The target is a bacterial RidA family protein: MSQKETSTGNHQKKLINPAGTEVIYDSMQFSQAVQVGGMIWISGQVGMNEKFEMAEGIEAQTRQAFINLKRVLDEAGGSLEDIVELVTYHLSMSDMRKFAKVKSEFFPDNYPAWTAIGINELVLPGLLVEIRATAVITKLM

The starting design is an 80-residue minibinder: SRLERELKAYARRKLRAGSTPDLVRREELPGVLVTPETDDGRPVLRLVGFMFDPSEDDRLRLVILHVDIATGETRRKGVY

Predicted starting complex, target first:
């Protein structure tokens, strides 16, 4: 009886959409993150704040993207420490030193896996970086 | 733009209906975020919406407007 309920609950998708992000879910038909059991797949975060104001320059956009990532994880009951993999997309690979400096502010130790890729453009003009993450959240509800 | 015109029309309807700005629900206008704010000391509705823009090769655009609650006058706060 109890195992059946737990097993059923563990395999359901839990959609994570922090307050103010519903416009994205409704307009573009994706969640900020999806959680199944202890795993969470986090959609790419960009350098726009919760009022949809775009930060200026790579350092500010990187910081804002990590703030957004933290906010998604907080909504899911996790933290940045739960991230096991980062995939980052960069308009200019010459930004890497500045990007990495800001990243170190959010990951002081126990570093996740990381892949960084140069790309031709992001979804909106002016975006410089996008950060996709996967997390494993081990704490119980 | 077309999205700007649609957002302005929505805001005017809400203002004429006497709606309180902080109670605009998602179900009333899916795909548009409406929040009450202050702009230069004046109460406004902040509208955020996404659209594909045919005049820009169907690129995705993000449009941000402020609509003055007292006058209905609109300011463009961002187009990306």

The site spans a target helix carrying V23, I24, S27 and M28, a loop carrying M48, K51, F52 and M54, and another loop running from E121 to P125. It is largely hydrophobic, and the binder meets it with its strands and loops. Every structure and outcome here comes from prediction, and nothing has been measured. Each mutant is made from the running best and compared with it, and its substitutions are kept only if it is predicted to stabilize the complex.

The first mutant is G18A/L33K/T35E. Binder L33 lies against target V23 and F52, while G18 and T35 make no lasting contact. The mutant is predicted to stabilize the complex and becomes the running best. K33 still touches target V23 and adds a hydrogen bond to the E50 backbone. Lysine's long chain and polar tip may suit this spot, though no substitution is tested separately.

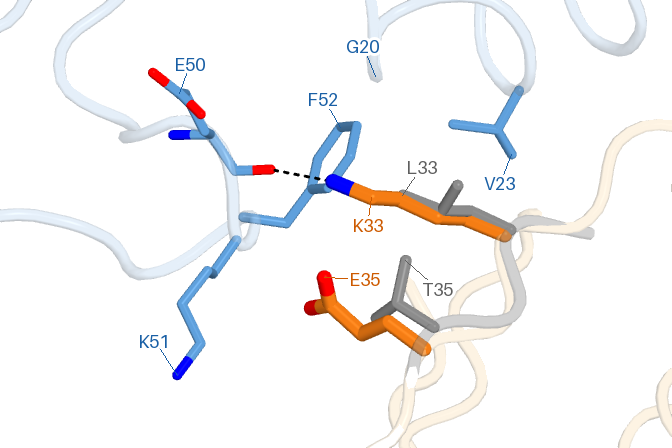
L33K/T35E, with old side chains gray, new ones orange, and target G20, V23, E50, K51 and F52 blue. Throughout, dashed lines are the polar contacts of just the one model drawn; some don't hold up in repeat predictions, and the text doesn't count them.

K33F/F52W/Y80W replaces that lysine along with binder F52, which grazes target M28, and Y80, which grazes target L124 and P125. Predicted stability is about the same. F33 meets target G20, V23 and F52, and the tryptophans reach M28 and M54. The added packing may be offset by the lost E50 hydrogen bond.

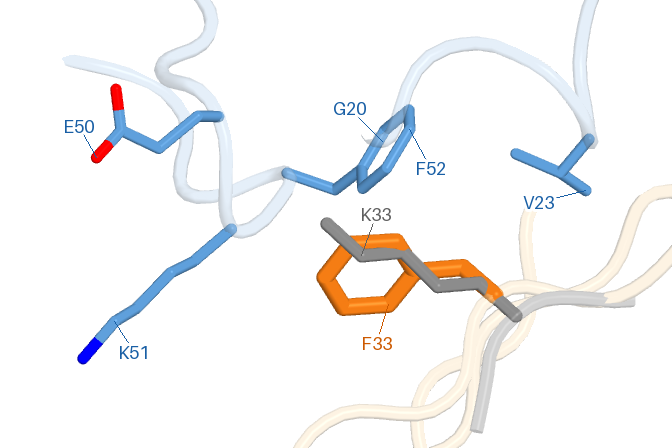
K33F beside target G20, V23, E50 and F52.

In L29I/F50K/F52T, the old L29 touches target S27, F50 rests on target V23, I24, S27 and F52, and binder F52 brushes target M28. The mutant is predicted to destabilize the complex greatly. No reliable binding arrangement emerges, but burying lysine's charge in a hydrophobic patch is a plausible cause.

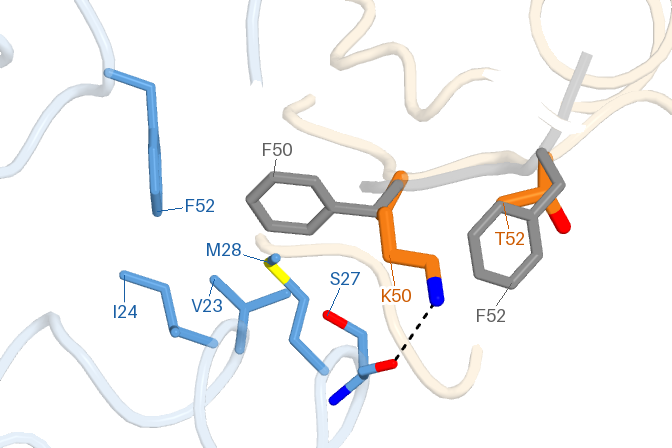
F50K/F52T beside target V23, I24, S27, M28 and F52.

E35M/R46E alters the neighbors of target K51: binder E35 grazes it, and R46 lies along it and hydrogen-bonds to its backbone. Strong destabilization is predicted. Neither new residue holds a contact, and binder E37 loses its salt bridge to K51, suggesting that this polar network matters.

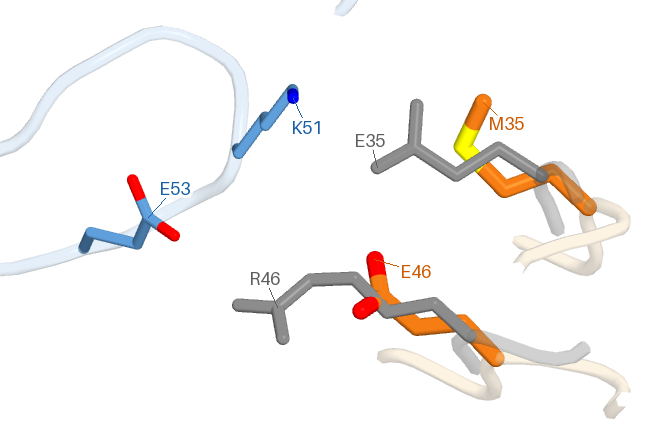
E35M/R46E near target K51 and E53.

E35A/F50W trims the glutamate near target K51 and enlarges the ring lying on the target helix. This pair is predicted to destabilize the complex severely. W50 gains target M28 and L124 but leaves S27, and binder K33 loses its hydrogen bond. The larger ring may push neighboring contacts out of place.

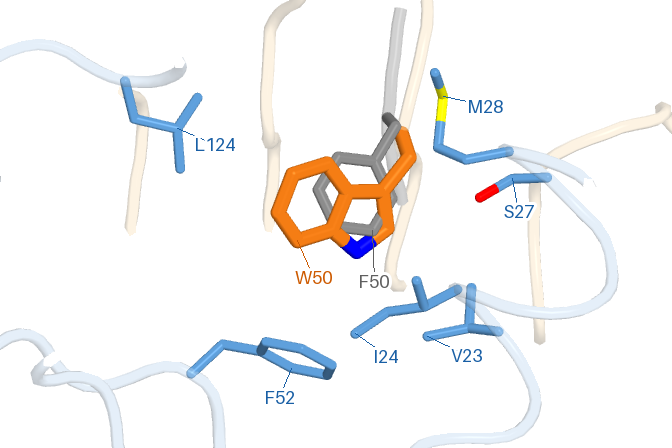
F50W among target V23, I24, S27, M28, F52 and L124.

K14Q changes a residue in the binder's first helix with no lasting target contact. The prediction is essentially unchanged. Q14 also stays off the target, which probably explains why, although binder L60 loses touch with target L124.

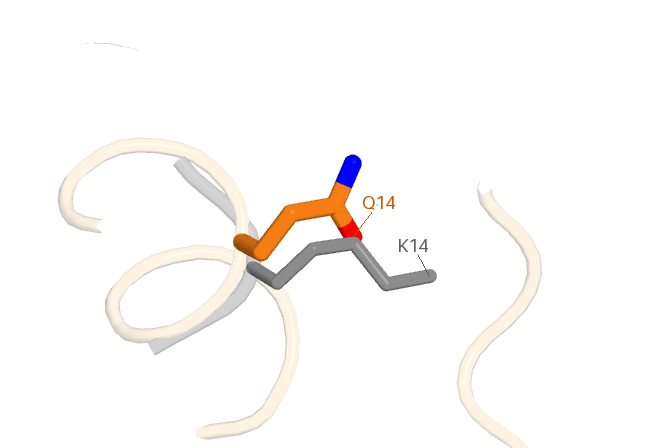
K14Q, with no target residue close enough to draw.

V32G/L60F replaces a loop valine that brushes target V23 and a third-strand leucine nestled against target M28, V123 and L124. A large loss of stability is predicted. G32 makes no steady contact, and F60 only skims V123 and L124. The ring may fit poorly, or glycine may loosen the loop.

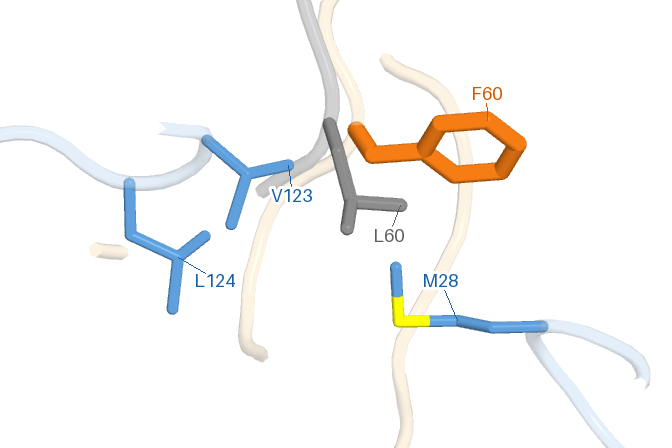
L60F beside target M28, V123 and L124.

R25Y/L60P changes the same leucine and a loop arginine with no steady contact. It is predicted to stabilize the complex, so both substitutions enter the running best. P60 keeps target M28 and V123, while Y25 stays off the target. Binder L29 gains a backbone hydrogen bond to target S27 and contact with Q29, and binder F50 trades target F52 for M28. The binder may be settling closer against the helix, through either substitution.

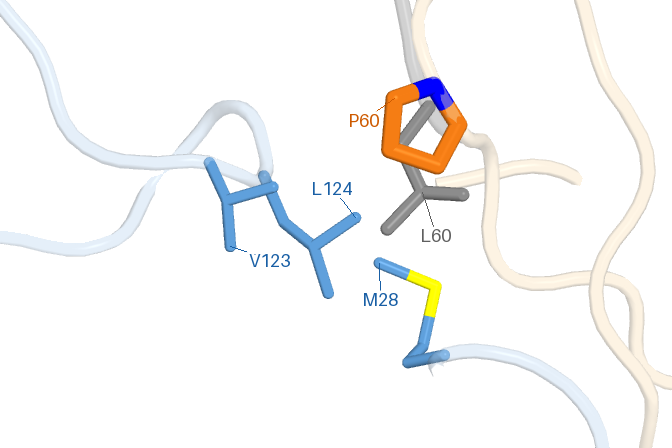
L60P beside target M28, V123 and L124.

G78T adds a side chain at a fourth-strand position that has no steady target contact. This substitution is predicted to stabilize the complex and is carried forward. T78 makes no lasting contact either, but binder R59 now hydrogen-bonds to the target V123 backbone, R61 reaches target P125, and Y80 reaches target M48. Threonine favors strands far more than glycine does, so it may help by steadying the sheet.

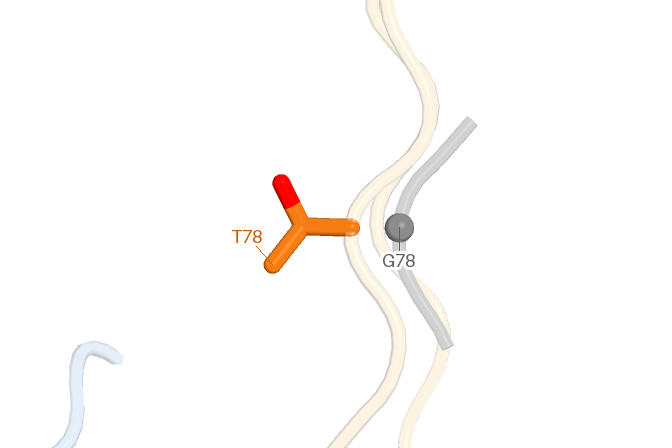
G78T, with no target residue close enough to draw.

D57G removes a binder loop aspartate that holds no target contact. Modelled stability hardly moves. Glycine makes no contact either, and the interface appears indifferent to the swap.

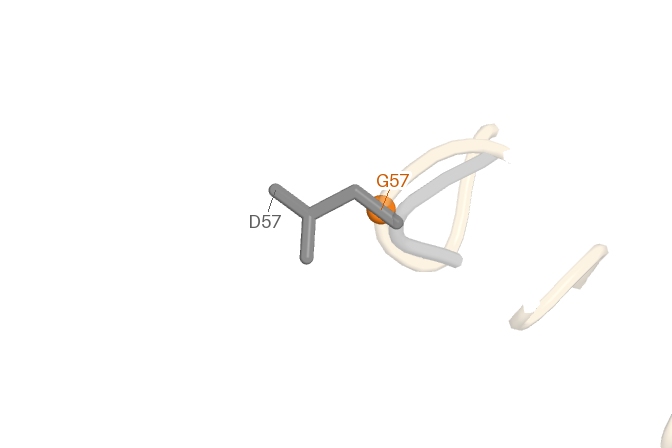
D57G, with no target residue close enough to draw.

F50L shrinks the side chain covering target V23, I24, S27 and M28. It is predicted to destabilize the complex. Leucine retains only S27 and M28, and binder K33 also loses V23. Hydrophobicity alone seems insufficient without the ring's reach.

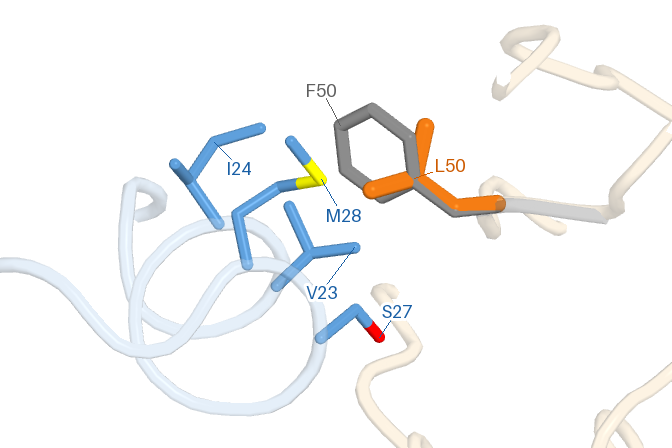
F50L against target V23, I24, S27 and M28.

E37D/P60E shortens the acid paired with target K51 and replaces the proline on target M28 and V123. The complex is predicted to be much less stable. D37 keeps the salt bridge and E60 touches the same residues as proline, but binder R59 loses its bond to V123. A charge against nonpolar side chains is the likelier problem, since it must shed water without gaining a partner.

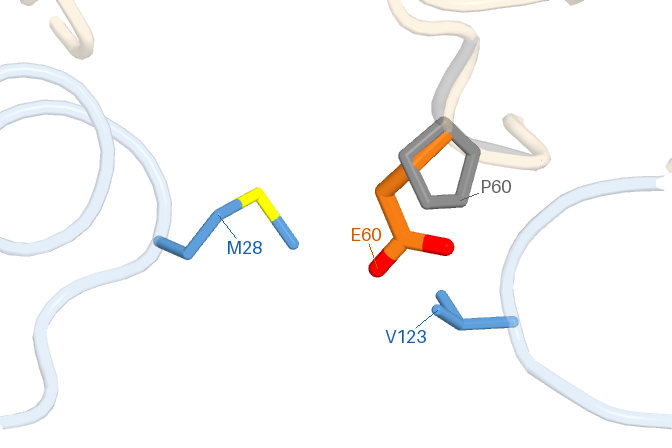
P60E against target M28 and V123.

E6L/P60L changes a binder helix residue with no steady contact and restores leucine beside target M28 and V123. The predicted effect is neutral. L6 stays off the target, while L60 touches target M28 and L124. Binder L62 also gains L124, perhaps compensating for hydrogen bonds lost by binder L29 and R59.

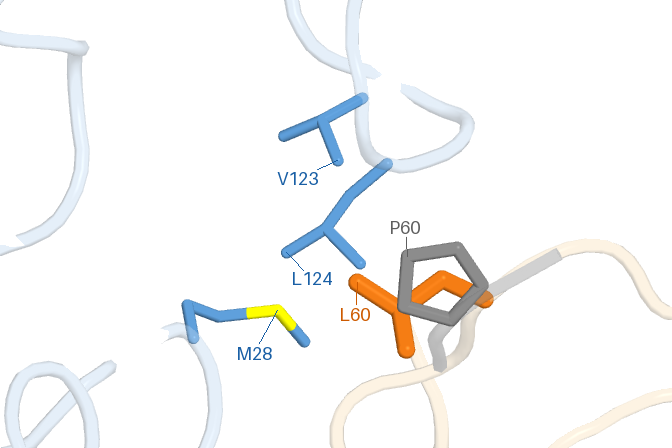
P60L near target M28, V123 and L124.

E37D/P60L pairs the same proline replacement with the shorter acid opposite target K51. Little change is predicted. D37 keeps its salt bridge, and L60 again meets target M28 and L124. Aspartate is tolerated here, which points to glutamate as the liability in E37D/P60E.

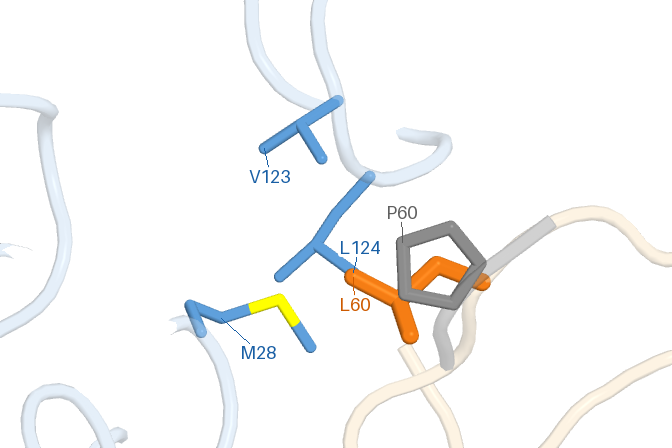
P60L with target M28, V123 and L124.

In K33N/Y80R, the old lysine touches target G20, V23 and F52 and bonds to the E50 backbone. The tyrosine lies against target M48, E53 and M54 and bonds to the M54 backbone. Together the substitutions are predicted to destabilize the complex. N33 keeps V23 and bonds to the G20 backbone, while R80 keeps only its packing against M54. Reduced coverage at either position could be responsible.

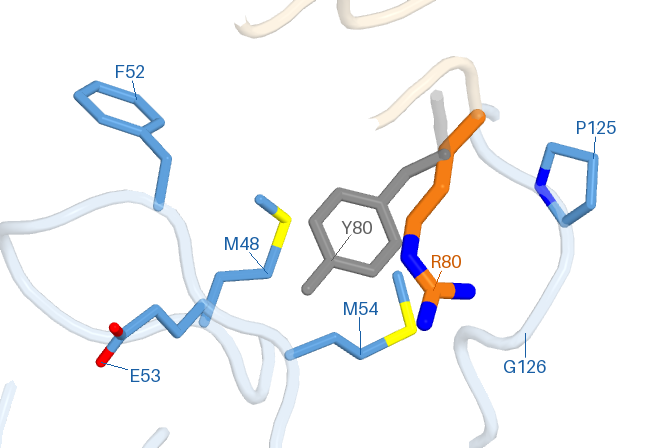
Y80R near target M48, F52, E53 and M54.

L62F enlarges a third-strand residue resting on target M48 and F52. Predicted stability falls. F62 keeps both partners and adds target L124, so the contacts do not explain the loss.

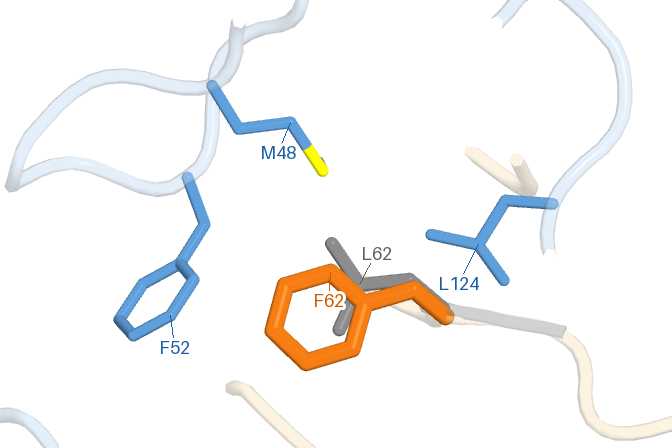
L62F among target M48, F52 and L124.

V48Y/R59L replaces a valine on target F52 and an arginine that forms a salt bridge with target E121, bonds to the L122 and V123 backbones, and touches P125. The mutant is predicted to destabilize the complex sharply. Y48 touches target K51 and F52, but L59 merely grazes V123, and binder K33, R61 and Y80 all lose interactions. Losing arginine's polar contacts probably hurts, though crowding by tyrosine may contribute.

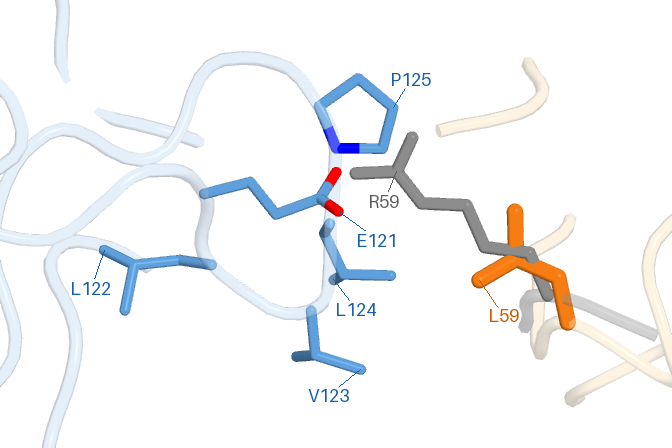
R59L along the target loop from E121 to P125.

P60L alone replaces the proline on target M28 and V123. The complex is predicted to be about as stable as before. Leucine trades V123 for L124, binder L29 and R59 lose hydrogen bonds, and binder R46 gains a salt bridge to target E53. Proline and leucine seem interchangeable in this background, so the earlier gain from R25Y/L60P cannot simply be credited to proline.

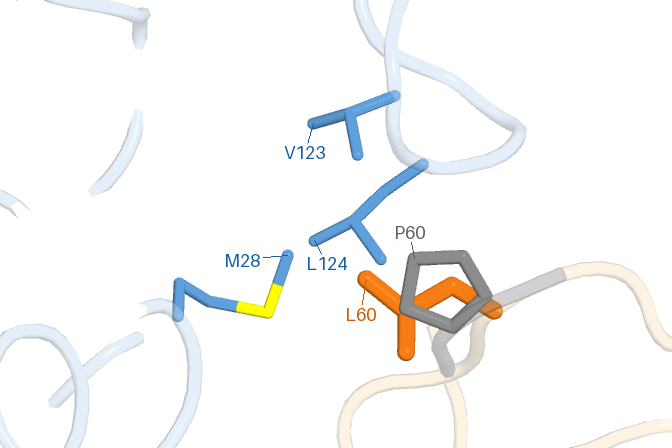
P60L alongside target M28, V123 and L124.

The overall best carries G18A/R25Y/L33K/T35E/L60P/G78T and is predicted to form a far more stable complex than the starting design, with a confidently modelled interface: SRLERELKAYARRKLRAASTPDLVYREELPGVKVEPETDDGRPVLRLVGFMFDPSEDDRPRLVILHVDIATGETRRKTVY

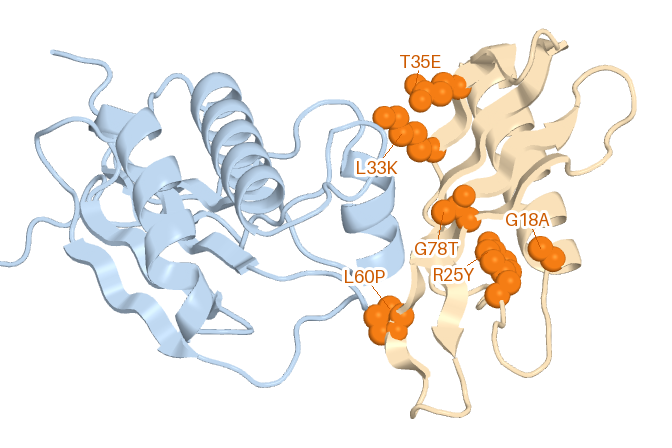
The final complex, with the target pale blue, the binder pale orange, and side chains that differ from the start as orange spheres.

The predictions favor a binder with carefully sized hydrophobic residues: phenylalanine at 50 across the target helix, proline or leucine at 60 against target M28, and leucine at 62 and probably a small residue at 48 against target F52. Around these, they favor side chains that combine packing with hydrogen bonds to the target backbone, as binder K33, R46, R59 and Y80 do. An acid at 37 complements target K51, and R59 complements target E121. Threonine at 78 is favored even without direct contact. The predictions argue against charge at binder 50 or 60, a smaller or larger residue at 50, bulky rings at 60 or 62, and removing the arginines at 46 and 59, although several of these warnings rest on combined substitutions.